Biochemist: The target is a ribosomal subunit interface protein from Flavobacteriales: MNISINAIHFRASSRLISFVKHRVASLKKYNSHMDSVKIFLRLENNHLKKNKISEIHVRLPGKNLIVRKRSETFEKSTSLAKSVLVKILAKSKQKLKSLKKD

The starting nanobody, numbered sequentially along its chain, is: QVQLQESGGGLVQAGDSLRLSCAASGRTSSILVVGWFRQAPGKEREFVAGIYWRYGYTHYADFVKGRFTISRDNVKNTVYLQMNSLKPEDTAVYYCAADNDDGPDWGASDFAYWGQGTQVTVSS

Co-folded model of the target and the binder:
């Protein structure tokens, strides 16, 4: 599984890159067939406080999941996006367990 | 803000085809997903099909079974739903929905912007 982090039109600190990488690395425990995780970090050019976008692309066999969140920090946006992905991946895993019973 | 307008609904017979259009206007450049939902009388809105606006990946509800196809024209800012082999149980108001920030649970609560809906009625 490959993790790539792309800061679009700005320079991300090594601390931010490390945070994002560690935050999303745990997604593997929800689906072992995950091919890649790509994160795109964007600043939205506006006068609003919530202008830090984190967009997470997860490639699975036969499908792609993309979640985007924005908040005051890239760290918060990444954590929110991960939370959505965890819910989606966990729901899929639980559905499979239900179908296997009886 | 994003504004959505559906068109193309109508009365058809079972087995017919129909194409719905959803024209998007406003701040369309930041749209992440567009979805089609439908609501029959007395039922909750249900997901039909969705597309990632800029990436083109598609997702379909299980009941679609290859009968419907979602597509986009980003030059015209329009999303289409081609509905083939229509059945009376497809009768519903069809809604176009869009969102900038969420993704692919494809639940109605994940979508911030909605059109007014277009009626599709399939007679037997």
């Amino acid at each position: 599984m490959n993790i790539s982090i792309n800061a679009i039109h700005f320079r991300a600190s090594s601390r931010l890159i490390s945070f994002v990488k560690h935050r999303v690395a745990s997604l593997k425990k929800y689906n072992s067939h995950m091919d890649s995780v790509k994160i795109f970090l964007r600043l939205e050019n506006n006068h609003l406080k919530k202008n830090k976008i984190s967009e997470i692309h997860v490639r699975l066999p036969g499908k792609n999941l993309i979640v985007r969140k924005r908040s005051e920090t890239f760290e918060k946006s990444t954590s929110l996006a991960k939370s959505v992905l965890v819910k989606i991946l966990a729901k899929s895993k639980q559905k499979l367990k239900s179908l296997k019973k009886d | 803000q994003v504004q959505l307008q559906e068109s193309g609904g109508g009365l058809v017979q079972a087995g017919d085809s129909l194409r719905l259009s959803c024209a998007a206007s406003g701040r369309t450049s930041s749209i992440l997903v567009v979805g089609w939902f439908r609501q029959a009388p007395g039922k909750e809105r249900e997901f039909v099909a969705g597309i990632y606006w800029r990436y083109g990946y598609t997702h379909y509800a299980d009941f679609v079974k290859g009968r419907f196809t979602i597509s986009r024209d980003n030059v015209k800012n329009t999303v289409y739903l081609q509905m083939n082999s229509l059945k009376p149980e497809d009768t519903a108001v069809y809604y176009c929905a869009a969102d900038n920030d969420d993704g692919p649970d494809w639940g109605a609560s994940d979508f911030a912007y909605w059109g007014q809906g277009t009626q599709v009625t399939v007679s037997s």

All structures, and all verdicts on whether a change helps or hurts binding, are computed rather than measured.

What does L32Y+Y52M do?

Structural biologist: It is predicted to weaken binding. Originally, the binder's Leu32 in CDR1 rests against target Arg68, while its Tyr52 in CDR2 lies on target Ile66 and hydrogen-bonds to that residue's backbone. The new design has no reliable pose, so its contacts are unknown.

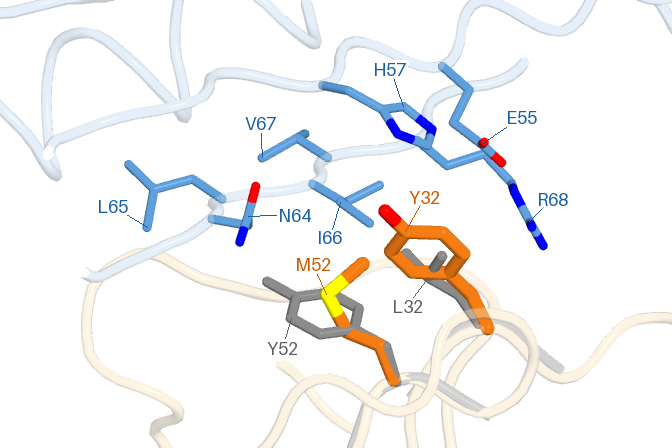
L32Y+Y52M on the earlier pose near target Ile66 and Arg68, with old side chains gray, new ones orange and target residues blue. These views use one predicted model apiece and draw its polar contacts as dashes; some don't hold up in repeat predictions, and the text doesn't count them.

Biochemist: And R27E+N100Q+P104F?

Structural biologist: Predicted binding is weaker than the starting design's, and the placement is uncertain. In CDR1, Arg27 has a salt bridge to target Glu44, which a glutamate could repel. CDR3 also gives up Asn100, whose backbone bonds to target Arg68, and Pro104, which touches target Ile88.

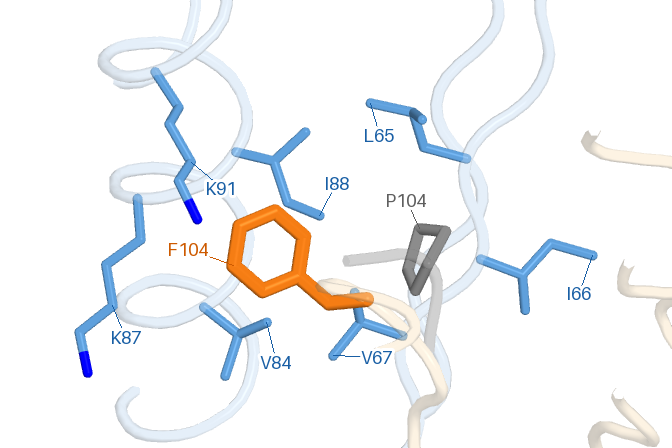
P104F near target Val84, Lys87 and Ile88.

Biochemist: How about Y52N+Y55F+D101E?

Structural biologist: It comes out behind in the prediction, without a clear pose. Both CDR2 changes remove something: the ring on target Ile66, and the Tyr55 hydroxyl that can bond to target Glu55. In CDR3, glutamate keeps the charge that pairs Asp101 with target Arg70, so I suspect the tyrosines more.

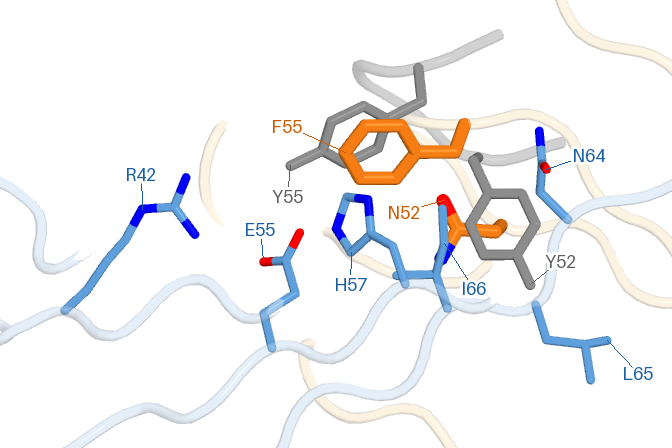
Y52N+Y55F near target Glu55, His57 and Ile66.

Biochemist: What happens with Y55H+N100E?

Structural biologist: The design is less likely to bind, by the model. Binder Tyr55 covers target Glu55, His57 and Ile66, a patch that the smaller histidine may span poorly. With no dependable pose, I cannot separate that from the new charge at binder position 100.

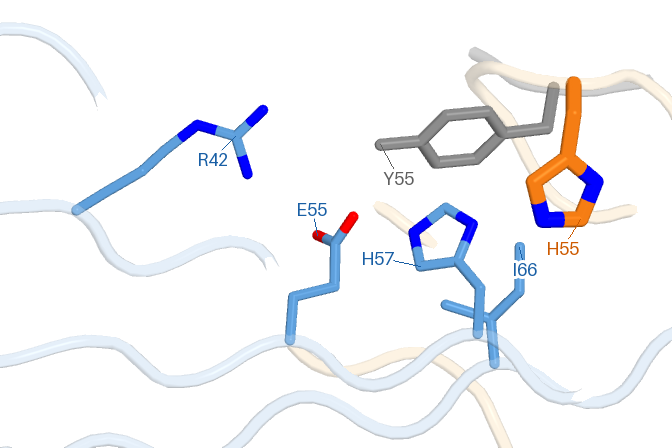
Y55H on the earlier pose near target Glu55, His57 and Ile66.

Biochemist: And S30D+V34I+F111Y?

Structural biologist: This is predicted to strengthen binding and becomes the best design so far. Asp30 in CDR1 keeps serine's backbone hydrogen bond to target Arg68, though it sits near the like-charged target Glu44. Binder positions 34 and 111 make no steady contact before or after.

Elsewhere, binder His59 gains a hydrogen bond to the target's Asn64 backbone and binder Asp105 a salt bridge to target Lys87, while binder Tyr55 stops packing against target Glu55. The benefit may be indirect, since the changed residues' own contacts don't explain it.

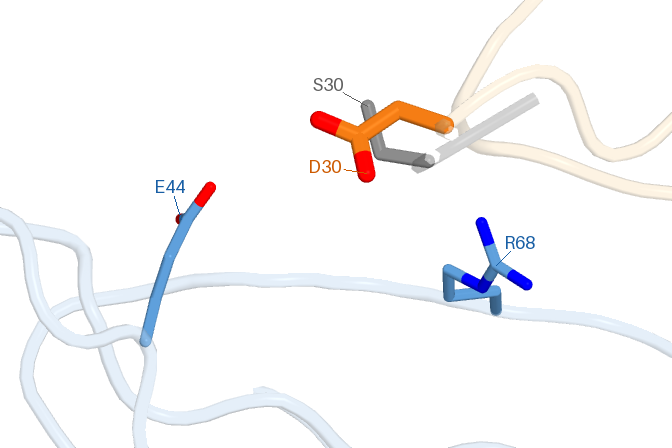
S30D near target Glu44 and Arg68.

Biochemist: From there, what does D30S+D101N do?

Structural biologist: It is predicted to destabilize the complex greatly, leaving no trustworthy pose. Binder position 30 reverts to serine, and neutral asparagine cannot reproduce Asp101's salt bridge to target Arg70. The lost charge pair is a plausible cause, but the reversion may contribute.

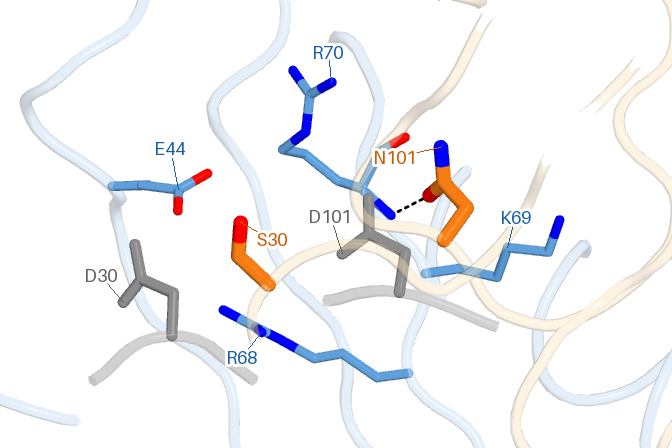
D30S+D101N near target Glu44, Arg68 and Arg70.

Biochemist: What about N100T+P104D?

Structural biologist: Predicted binding is weaker, and the pose is unresolved. Binder Asn100 holds target Arg68 through its backbone, which threonine could also do. Replacing Pro104 may matter more, as it puts a charge where a nonpolar ring meets target Ile88.

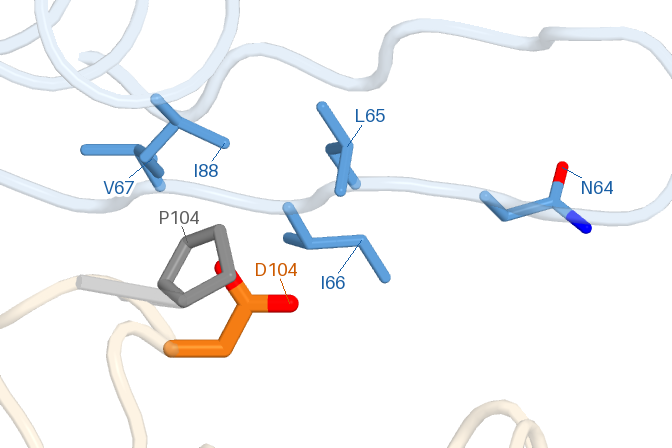
P104D near target Leu65, Val67 and Ile88.

Biochemist: And Y52G+D102N+G103W?

Structural biologist: It falls far behind in the prediction and cannot be placed reliably. The binder loses Tyr52's ring against target Leu65 and Ile66, and Asp102's charge against target Lys69. Tryptophan may also crowd the spot where binder Gly103 grazes target Ile66 and Val67.

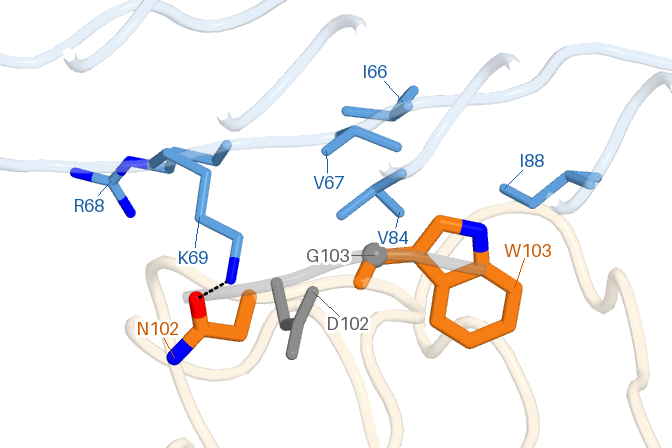
D102N+G103W near target Ile66, Val67 and Lys69.

Biochemist: How does Y57F+P104T fare?

Structural biologist: Predicted binding is much weaker. Tyr57 in CDR2 lies against target Asn64 and Ile66, and Pro104 in CDR3 against target Ile88. Phenylalanine drops only a hydroxyl, while threonine may loosen the loop, but there is no credible pose to explain so large a loss.

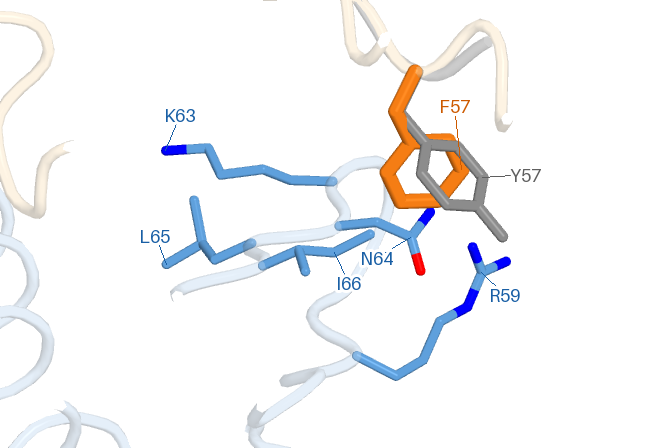
Y57F on the earlier pose near target Asn64 and Ile66.

Biochemist: And D30Y+Y52R+D101F?

Structural biologist: By the model, it is far less likely to bind, and its contacts are uncertain. Phenylalanine cannot keep binder Asp101's salt bridge to target Arg70. The design also adds bulk near target Arg68 and replaces the ring on target Ile66 with a positive side chain, so several causes are possible.

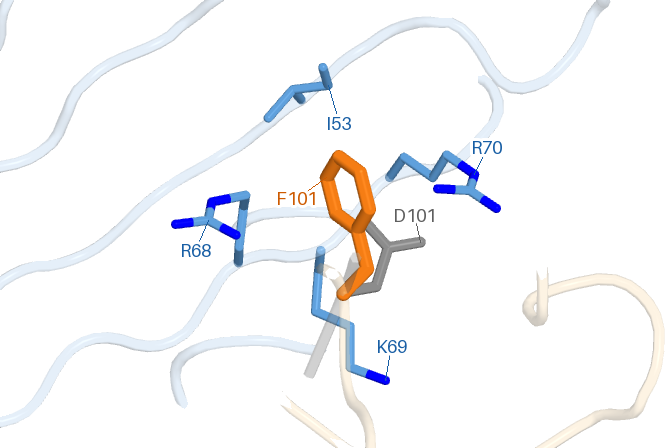
D101F near target Ile53, Arg68 and Arg70.

Biochemist: What does Y52F+Y57I do?

Structural biologist: It is predicted to weaken binding sharply, with no settled pose. Both binder tyrosines lean on target Ile66. Phe52 lacks the hydroxyl to bond to that residue's backbone, and Ile57 replaces a flat ring with a branched chain; either could spoil the fit.

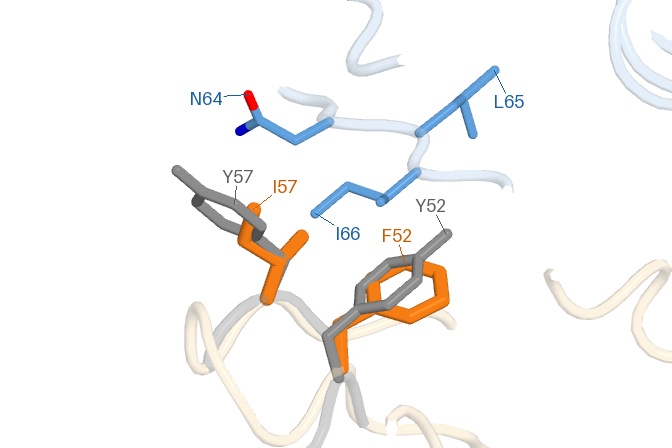
Y52F+Y57I on the earlier pose near target Asn64, Leu65 and Ile66.

Biochemist: How about L32R+Y57A+D102E?

Structural biologist: Predicted binding is far weaker, and no clear arrangement emerges. Arginine brings a like charge to where binder Leu32 meets target Arg68, and alanine strips the ring from target Asn64 and Ile66. Both look riskier than lengthening binder Asp102, the partner of target Lys69.

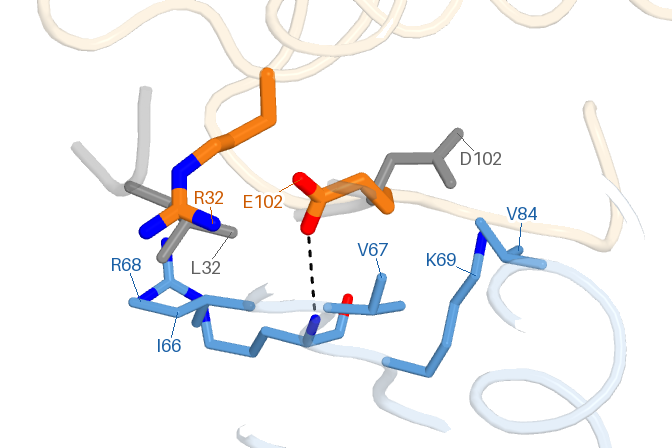
L32R+D102E near target Ile66, Arg68 and Lys69.

Biochemist: And N100T+D101E?

Structural biologist: It comes out ahead in the prediction and is carried forward. Binder Thr100 keeps the backbone bond to target Arg68. Binder Glu101 retains the packing and salt bridge with target Arg70 and adds a hydrogen bond to its backbone, perhaps through longer reach. Binder His59 loses its bond to target Asn64. Each change also appears in an earlier losing design, so a poor combination need not condemn its parts.

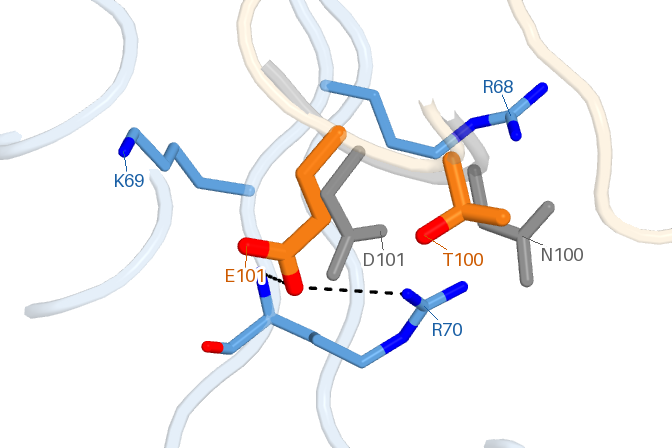
N100T+D101E near target Arg68, Lys69 and Arg70.

Biochemist: What happens with P104N+G107K?

Structural biologist: The pair is predicted to destabilize the complex. In CDR3, Asn104 packs against target Ile88, which proline now only brushes, but Lys107 replaces a glycine without steady contacts and approaches target Lys91. That repulsion may contribute. Binder Asp62 also loses a salt bridge to target Lys95, and a backbone bond with target Arg68 passes from binder Asp102 to Glu101.

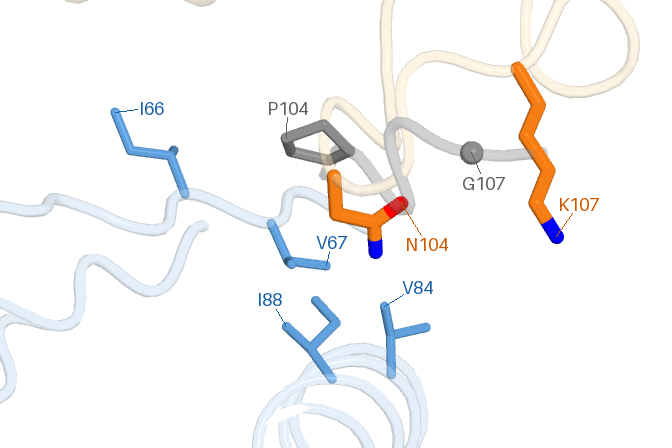
P104N+G107K with target Ile66, Val67, Val84 and Ile88.

Biochemist: And D30W+Y52I+G103D?

Structural biologist: It is much less likely to bind, by the model, which finds no convincing pose. Isoleucine cannot make Tyr52's side-chain hydrogen bond to target Ile66. The binder also gains bulk near target Arg68, and a possibly unwelcome charge where its Gly103 skims target Ile66 and Val67.

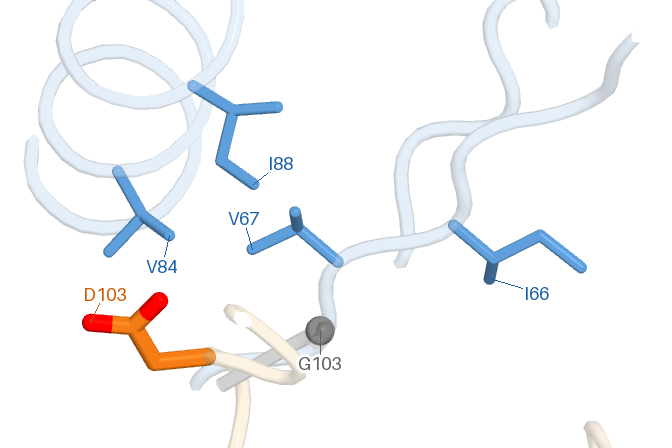
G103D on the earlier pose near target Ile66, Val67 and Val84.

Biochemist: What about Y52G+Y57L?

Structural biologist: Predicted binding is stronger, making this the best design so far. The pose shifts: binder Gly52 hardly reaches target Ile66, but Leu32 and Val33 of CDR1 now pack there, with Leu32 also meeting target Glu55. Binder Leu57 keeps target Asn64 and trades Ile66 for His57. Binder Tyr55 loses its bond to target Glu55 and its contact with Ile66, and binder Asp62 loses its salt bridge.

Removing both rings may let other nonpolar groups settle onto the target's strand. Y52G also occurs in a design that falls far behind, so context seems to matter.

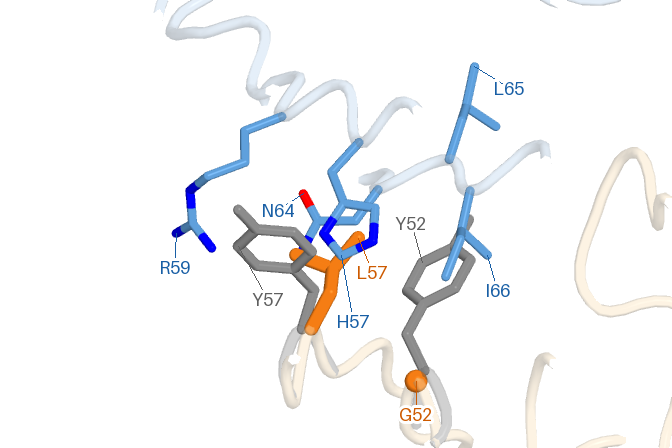
Y52G+Y57L near target His57, Asn64 and Ile66, with the old binder laid onto the new pose.

Biochemist: What does G52Y+R54T do?

Structural biologist: It is predicted to weaken binding greatly, leaving the pose in doubt. The restored tyrosine may no longer fit beside target Ile66. Replacing Arg54 in CDR2 removes a like charge near target Arg42, but may also sacrifice the packing between those arginines.

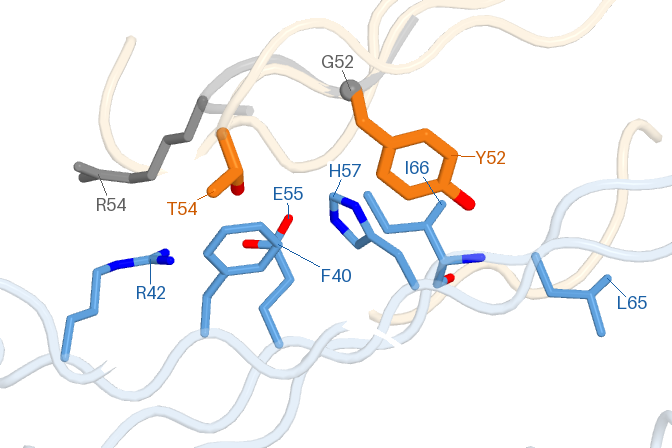
G52Y+R54T on the earlier pose near target Phe40, Arg42 and Ile66.

Biochemist: And V33I+Y55T?

Structural biologist: It lands far behind in the prediction, with no firm placement. Binder Tyr55 now spreads over target Phe40, Glu55 and His57 and hydrogen-bonds to target Arg42. Threonine is probably too short for that, though enlarging binder Val33 against target Ile66 could also hurt.

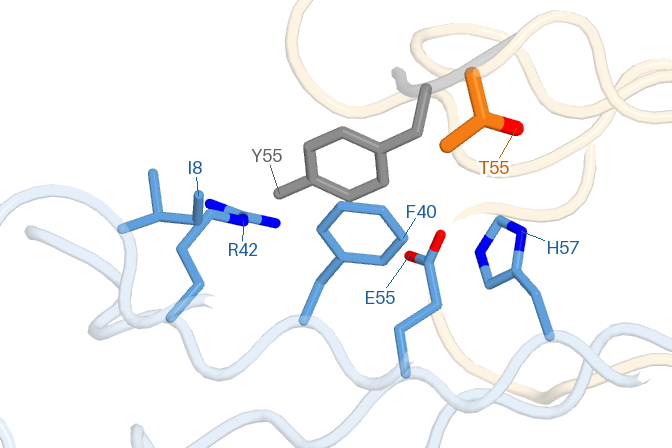
Y55T near target Phe40, Arg42, Glu55 and His57.

Biochemist: How does P104N+D105V+G107K fare?

Structural biologist: It is predicted to stabilize the complex and is kept. The pose shifts again. Whereas binder Pro104 touches target Ile88, Asn104 lies against target Lys63 and Leu65 and bonds to the Asn64 backbone. Binder Val105, replacing an aspartate without steady contacts, packs against target Asn64 and pairs backbones with it. Binder position 107 stays free of lasting contact.

Binder Tyr55 exchanges target His57 for Ile8, and binder Leu57 gains target Lys38 and Phe40. In CDR1, Asp30 leaves target Glu44, and Leu32 leaves target Glu55. Since P104N+G107K loses earlier, D105V may be decisive, but the intervening CDR2 changes could be too.

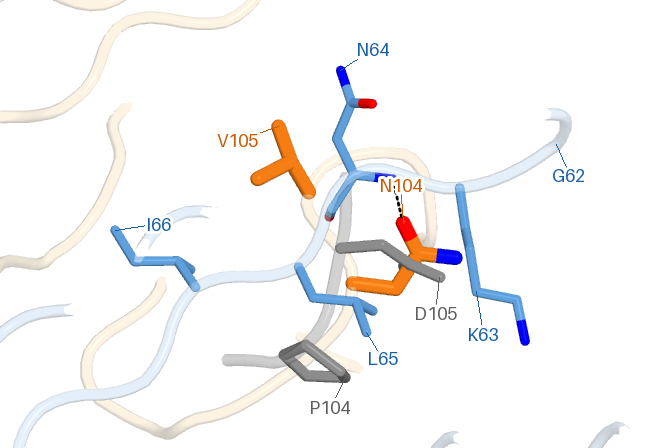
P104N+D105V near target Lys63, Asn64 and Leu65, with the old binder laid onto the new pose.

Biochemist: Which design is best overall?

Structural biologist: That one, with predicted binding far stronger than at the start and a confidently modelled interface. It carries S30D+V34I+Y52G+Y57L+N100T+D101E+P104N+D105V+G107K+F111Y: QVQLQESGGGLVQAGDSLRLSCAASGRTSDILVIGWFRQAPGKEREFVAGIGWRYGLTHYADFVKGRFTISRDNVKNTVYLQMNSLKPEDTAVYYCAADTEDGNVWKASDYAYWGQGTQVTVSS

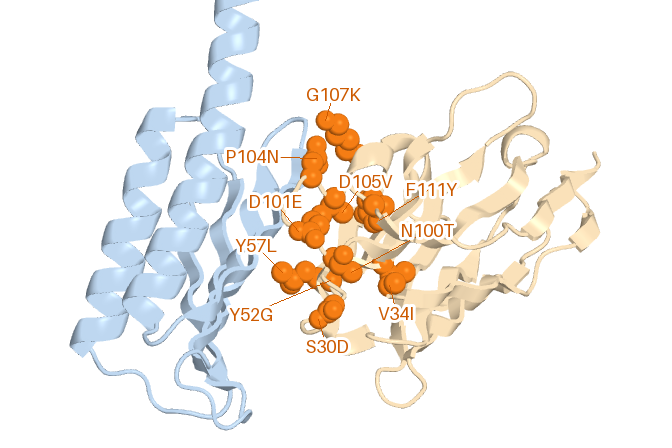
The final complex, with the target pale blue, the binder pale orange and side chains that differ from the start as orange spheres.

Biochemist: So what does this target want from a binder?

Structural biologist: The predictions favor hydrogen bonding along the target strand from Lys63 to Lys69. Binder positions 30 and 100 offer their backbones to target Arg68, while binder Gly103, Asn104 and Val105 bond to the backbone at target Ile66 and Asn64. An aspartate at binder position 102 pairs with target Lys69. An acid at 101 suits target Arg70 in earlier poses, though that contact is absent from the final interface.

They also favor nonpolar side chains at binder positions 32 and 33 over target Ile66, tyrosine at 55 against target Phe40 and Arg42, and glycine at 52 together with leucine at 57.

They disfavor designs that shrink binder Tyr55, neutralize positions 101 or 102, enlarge Gly103, or put arginine at 32 beside target Arg68. Every design combines changes, so each preference is an inference that may depend on the pose.